Scientist: The target is a site-specific integrase from Frankiaceae: MAALSKDDGLRLLDEAKSTRLYALYVLLAMVGLRRGEALALRWSDLDESASTLRVKRQVTRVRGVQGLMVGPTKSQAGTRTLTLPARCVAVLQSHRTAQHAHRQAAGKRWKEHGLIFPSTVGTHMEPRGLNTHLSKLCQRAGLPHLGPHALRHTAATMAYALGVDWKQIQGMLGHTMLSTTMDIYVDMVDTVHGDAASKLDGWFPAENNRDTEDGPTEAEGA

The starting minibinder is: MSSPDLRYYYTKYRDDDGILRITVEVITSDGSDDTWILIVDTDNNDDARLRETFELFLEEIRRRLA

Co-folded model of the target and the binder:
């Protein structure tokens, strides 16, 4: 389905801010991880000094049976190192602080797997539980029901609008992601391009302002 | 290539929702970071289904390593 608009994405993230999963939604929306990739992330995958995150594992279902498999991503293209926006690093740092408190509160119930986004007892989170949590967030934000894939599409669309090159978007999302959603990206590119052009016009008000005679460019370059 | 040696570890625990789960970690001999984890909910699986689930998990590992 379609990606969220920027405003709808910000509304969702604002609603998520009060939840234990805020940092998860920020990552999904900003860097476009698959749900299973995010749920498999370990703190050892994060290099805070370099602002990088290595994506090399995912949580998947075992076909035909009730079970979850955690292991390497299915393809070489899925294994990738991402440079994180500063906001993602900051949100993850706050998340780690909160997690230490939750770990202390869980005491002996905590099973340490080094996960960034564990269950309340430190184990791998059930992916369907994330879908349920997201559905409730959408309800509270006044948004239509969305799955995690909509956040991943949103990340791609926003990256394009911010001038990220197609090859970098492909690398960010994993090689095979674009092969299944290329038509969606094309449609969103046209929409985002129009929005970007509008924003760029705002940088040059003296040229495109209605009859304004503003002599000075501005106090500071922008 | 011959089948890789597989070692596994077995952990049973009860989560906060009261669901009894089994975690099976499988470590291959060919890499220190090639750990696969199977997580099953025991409330919906008897012993035969757990064994079947584990066999399918091992087949998936072998496929991924091939």

Colleague: All structures here are modeled, so every effect on binding is a prediction, not a measurement.

Scientist: What do Asp16Val, in a binder loop, and Ile37Ser, in its third strand, do?

Colleague: This mutant comes out behind the starting design, our reference, in the prediction. Ile37 hydrogen-bonds backbone to backbone with target Val70, while Asp16 has no lasting contact. The mutant has no reliable placement, perhaps because serine favors a strand less than isoleucine does.

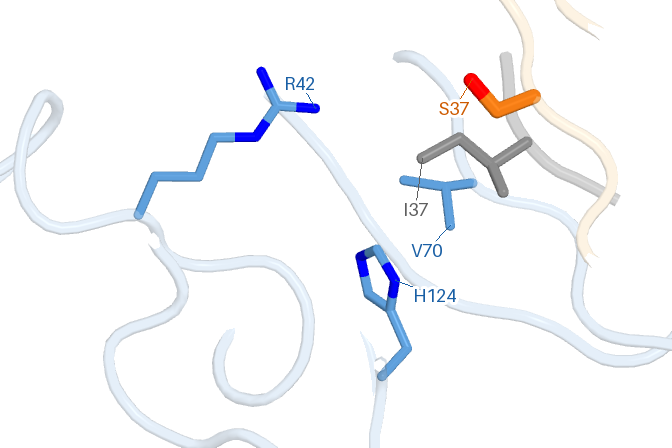
Ile37Ser is shown with the old side chain gray, the new one orange, and target Arg42, Val70 and His124 blue. Here and below, any dashes link polar atoms that lie close in one sampled model; some don't hold up in repeat predictions, and the text doesn't count them.

Scientist: What about Leu38Met, Asn45Glu and Glu60Phe?

Colleague: Predicted affinity is lower. Leu38 and Asn45 only graze the target, while Glu60, on the binder's helix, rests against target Met69. No convincing complex forms after the substitutions. A rigid ring may fit poorly at position 60, but its effect isn't isolated.

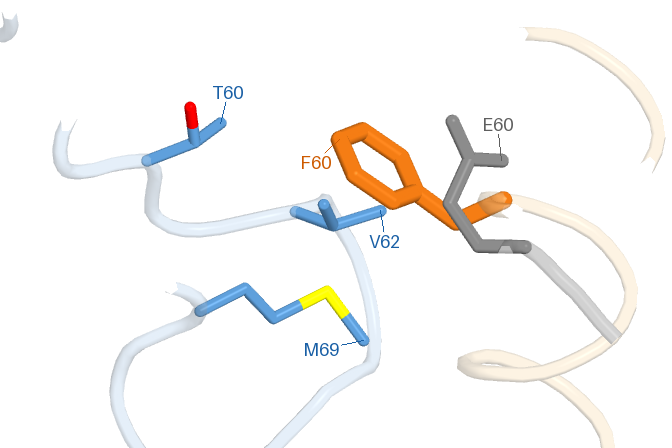
Glu60Phe is shown with target Thr60, Val62 and Met69.

Scientist: And Arg21Val, Glu60Met and Arg64Asn?

Colleague: That mutant is inferior by the score, and its position on the target is uncertain. Arg21 has no regular partner, but Glu60 meets target Met69 and Arg64 hydrogen-bonds to the backbone of target Pro72. Changing both may loosen the helix's hold.

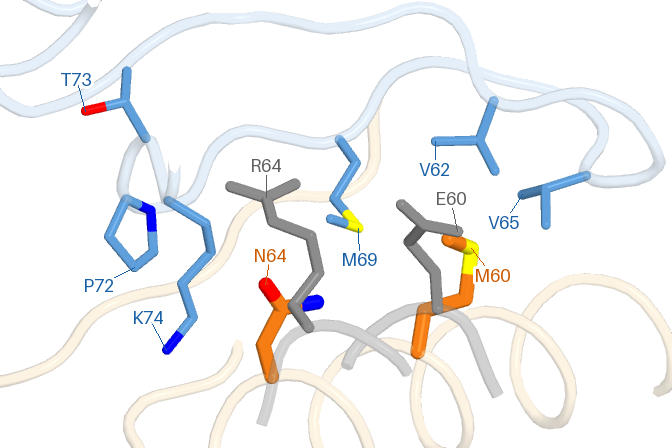
Arg64Asn and Glu60Met appear with target Val62, Met69 and Pro72.

Scientist: How do Arg21Tyr, Asp34Gln and Thr53Ser fare?

Colleague: They are predicted to improve binding greatly, and this mutant becomes the reference. Tyr21, in the second strand, lays an aromatic side chain against target His113. Gln34 settles against target Pro72, which aspartate only brushes. On the helix, Ser53 keeps threonine's contact with target Val65 and adds packing and a hydrogen bond to the backbone of target Gln66. Losing a methyl group may let that target loop come closer, though any of the three could drive the gain. Binder Thr35 and Leu56 lose their contacts with target Arg57 and Val65, respectively.

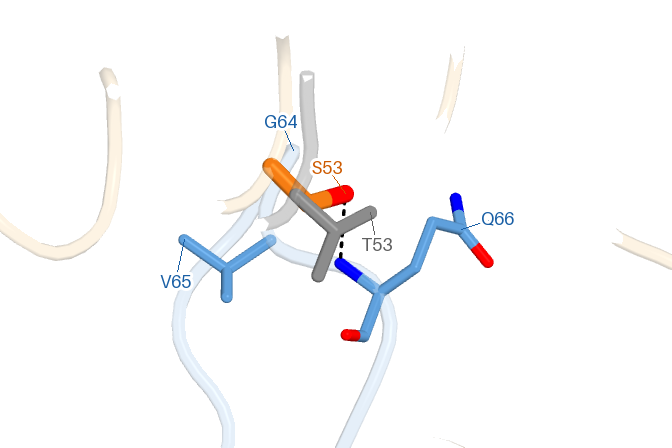
Thr53Ser is shown with target Gly64, Val65 and Gln66.

Scientist: What happens with Leu38Met, Val40Ala, Glu60Asp and Arg64Val?

Colleague: The predicted effect is strongly negative. In the reference, Leu38 lies against target Gly67, Val40 grazes the same loop, and Glu60 meets target Val62 and Met69. Arg64 bonds to the backbone of target Pro72 and Thr73. The mutant cannot be placed reliably, possibly because its shorter side chains no longer span the interface.

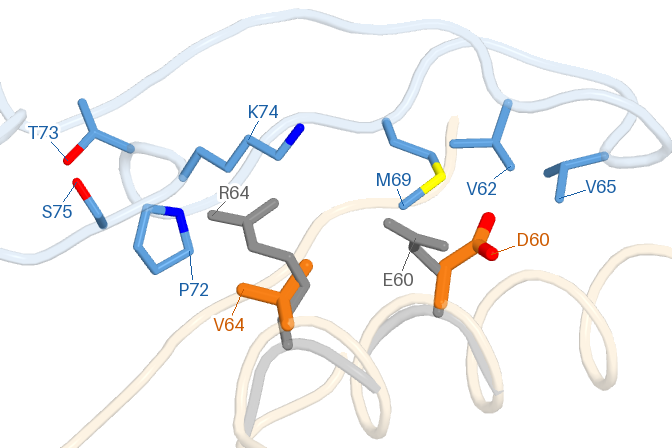
Arg64Val and Glu60Asp are overlaid on the reference pose, with target Val62, Met69, Pro72 and Thr73.

Scientist: And Asp16Asn, Asp17Ala, Ile39Glu and Arg49Glu?

Colleague: Predicted affinity is much lower, with no dependable binding arrangement. Ile39 pairs its backbone with target Leu68 and leans on target His124, while the other three make only glancing contacts. Putting a charge in place of that hydrophobic side chain is a plausible cause.

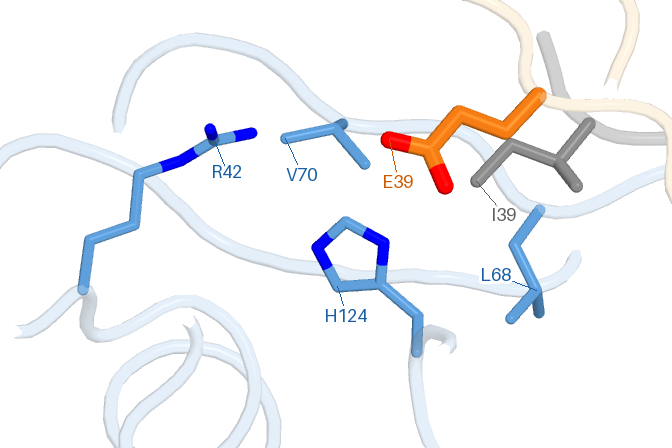
Ile39Glu appears with target Leu68, Val70 and His124.

Scientist: What do Ile37Leu and Ile39Met give?

Colleague: The mutant comes out far behind in the prediction. Both backbone bonds survive, and Leu37 and Met39 add packing against target Val70 and Leu68, respectively, so the contacts don't explain the loss. Possibly the strand benefits from side chains that branch at the beta carbon, as isoleucine does.

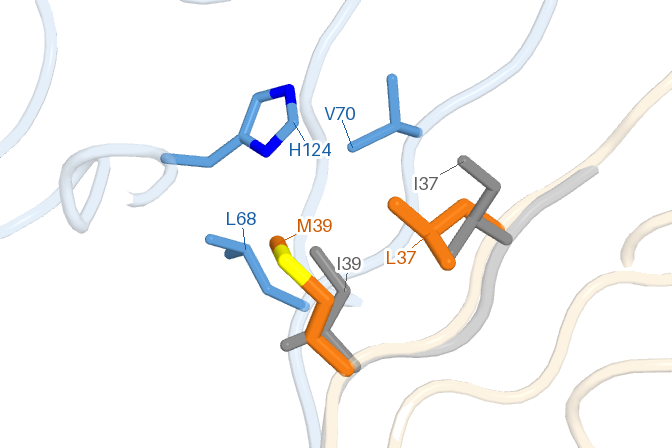
Ile39Met and Ile37Leu are shown with target Leu68, Val70 and His124.

Scientist: How about Asp15Thr, Leu38Ala, Ile39Val and Arg64Glu?

Colleague: These are predicted to impair binding severely, and no clear docking emerges. Asp15 only skims target Lys111. Trimming Leu38 and Ile39 may weaken packing against target Gly67 and His124, and glutamate cannot donate the hydrogen bonds that Arg64 offers the target backbone.

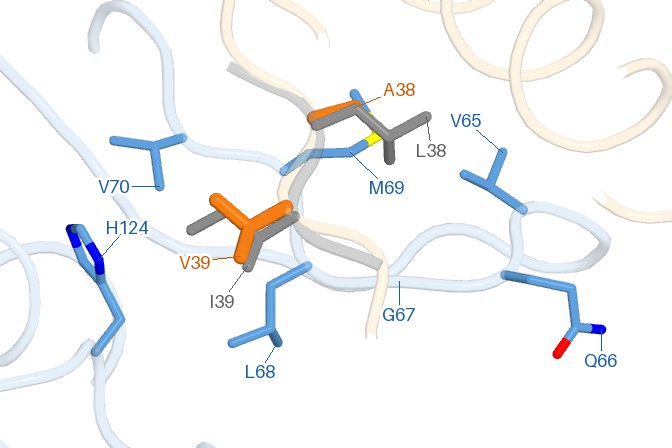
Ile39Val and Leu38Ala are overlaid on the reference pose, with target Gly67, Leu68 and His124.

Scientist: And Asn45Tyr with Arg64Gln?

Colleague: Predicted affinity is about unchanged, so the reference stays. In a binder loop, Tyr45 turns a faint touch on target Gln66 into packing and a hydrogen bond. Gln64 gives up arginine's bonds to target Pro72 and Thr73 and hardly reaches target Lys74. The gain and loss may cancel, or both may matter little.

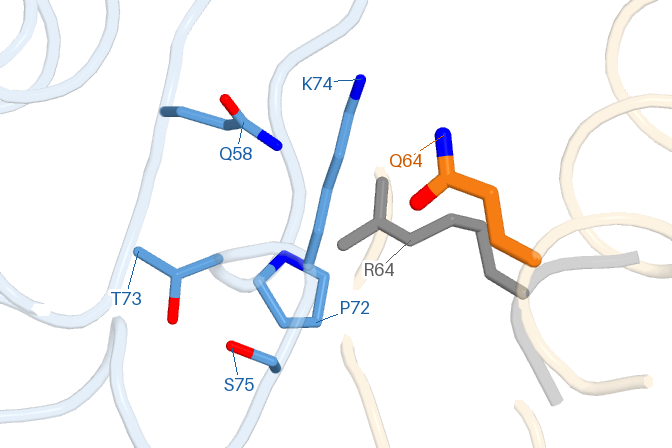
Arg64Gln appears with target Pro72, Thr73 and Lys74.

Scientist: What comes of Leu38Lys and Asn45Asp?

Colleague: This mutant is far inferior by the score and has no trustworthy placement. Leu38 and Asn45 sit by target Gly67 and Gln66, respectively. That uncharged stretch may offer little to compensate for stripping water from two new charges.

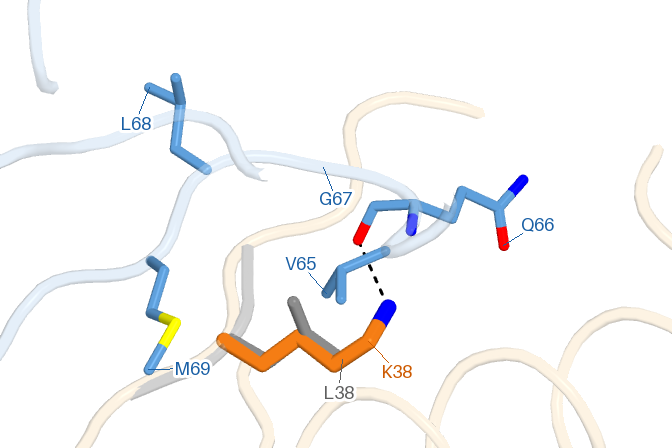
Leu38Lys is shown with target Val65, Gln66 and Gly67.

Scientist: What about Tyr9Glu, Trp36Phe and Phe54Ala?

Colleague: The predicted effect is negative. In the third strand, Phe36 keeps tryptophan's contacts with target Met69 and Pro72 but loses target Gly71. Leu38 gains target Val65, and Arg64 gains target Thr60 and Met69. Positions 9 and 54 make no lasting target contact before or after, so those substitutions might instead weaken the binder's fold.

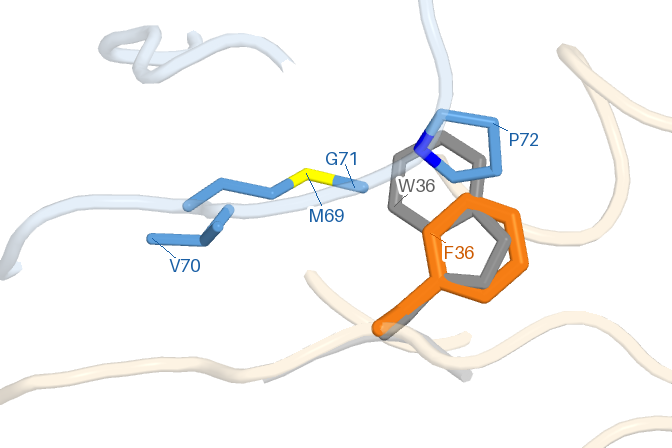
Trp36Phe appears with target Met69, Gly71 and Pro72.

Scientist: And Trp36Tyr with Asn45Val?

Colleague: This mutant comes out ahead in the prediction and becomes the reference. Tyr36 covers target Met69, Gly71 and Pro72 as tryptophan does, and a flat ring probably suits the backbone that glycine leaves exposed. Val45 rests on target Gln66, which asparagine only grazes. Arg64 gains a hydrogen bond to target Thr60 and packing against Met69, while binder Gln34 leaves target Pro72. Either substitution could be responsible.

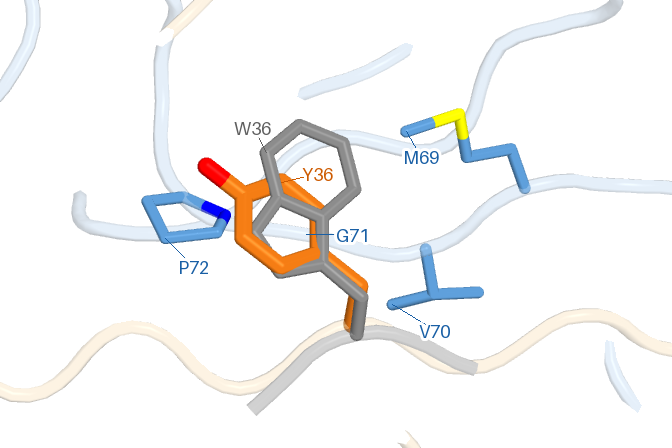
Trp36Tyr is shown with target Met69, Gly71 and Pro72.

Scientist: What do Ile37Thr, Asn44Lys and Ala48Gly do?

Colleague: The mutant is about level by the score and isn't kept. Thr37, beta-branched like isoleucine, preserves the backbone bond to target Val70. Positions 44 and 48 have no steady target partner either way, and binder Val40 loses its packing against target Gln66.

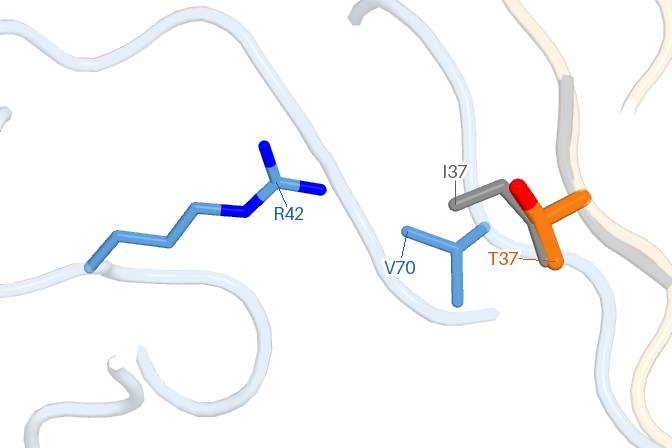
Ile37Thr appears with target Arg42 and Val70.

Scientist: How do Leu38Thr and Leu56Phe fare?

Colleague: Predicted affinity is far lower, and the binding geometry becomes uncertain. In the reference, Leu38 skims target Val65 through Leu68, and Leu56 on the helix meets target Gly64. A bulkier ring might crowd that loop, or threonine might remove useful hydrophobic bulk.

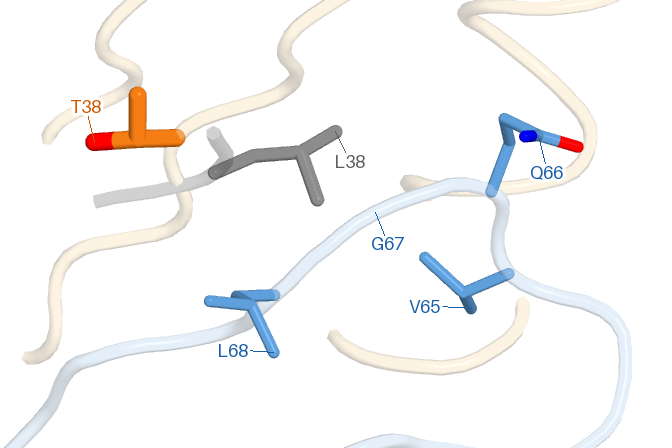
Leu38Thr is overlaid on the reference pose, with target Val65, Gln66, Gly67 and Leu68.

Scientist: And Ser2Asn, Tyr13Arg, Ile37Thr and Asp41Asn?

Colleague: The predicted effect is positive, making this the reference. Arg13, in the first strand, newly brushes target His113, Thr37 keeps the bond to target Val70, and Leu38 gains packing against target Val65. Loop positions 2 and 41 remain without stable contacts. These small shifts don't clearly explain the gain, and Ile37Thr also occurs in a neutral mutant.

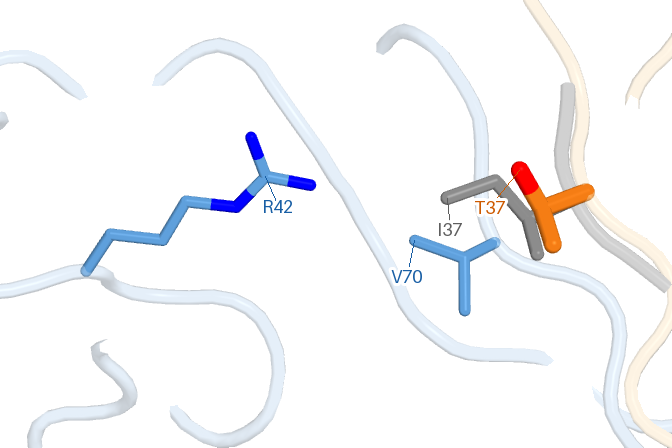
Ile37Thr is shown with target Arg42 and Val70.

Scientist: Which design is best overall?

Colleague: That one, far superior to the start by the score. It carries Ser2Asn, Tyr13Arg, Arg21Tyr, Asp34Gln, Trp36Tyr, Ile37Thr, Asp41Asn, Asn45Val and Thr53Ser, and its interface is confidently modeled.

Its sequence is: MNSPDLRYYYTKRRDDDGILYITVEVITSDGSDQTYTLIVNTDNVDDARLRESFELFLEEIRRRLA

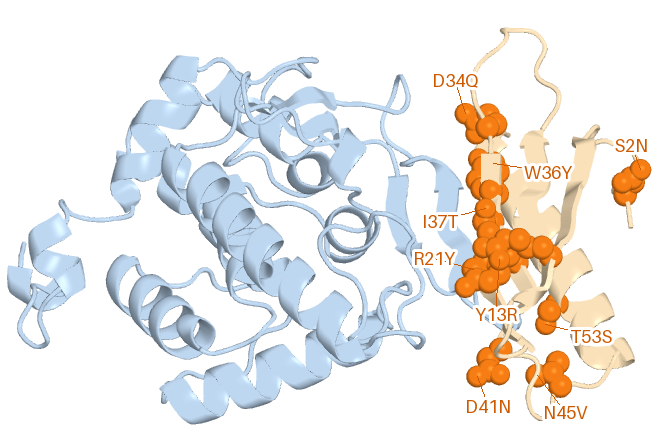
The final complex shows the target in pale blue, the binder in pale orange, and side chains that differ from the start as orange spheres.

Scientist: What does this target want from a binder?

Colleague: The predictions favor a strand paired with target Leu68 and Val70, carrying threonine or isoleucine at 37, leucine at 38 and isoleucine at 39. They favor tyrosine at 36 over target Met69, Gly71 and Pro72, and another at 21 against target His113. Ser53, Val45 and Leu56 hold the target loop from Gly64 to Gln66, while Phe57, Glu60 and Arg64 gather around target Met69. Binder Asp17 adds a salt bridge to target Lys111, although binder Arg63 sits near the like-charged target Lys74.

They argue against replacing binder Leu38, Ile39 or Glu60, or placing an acidic residue at 45. Every mutant combines substitutions, so these single-position preferences remain inferences.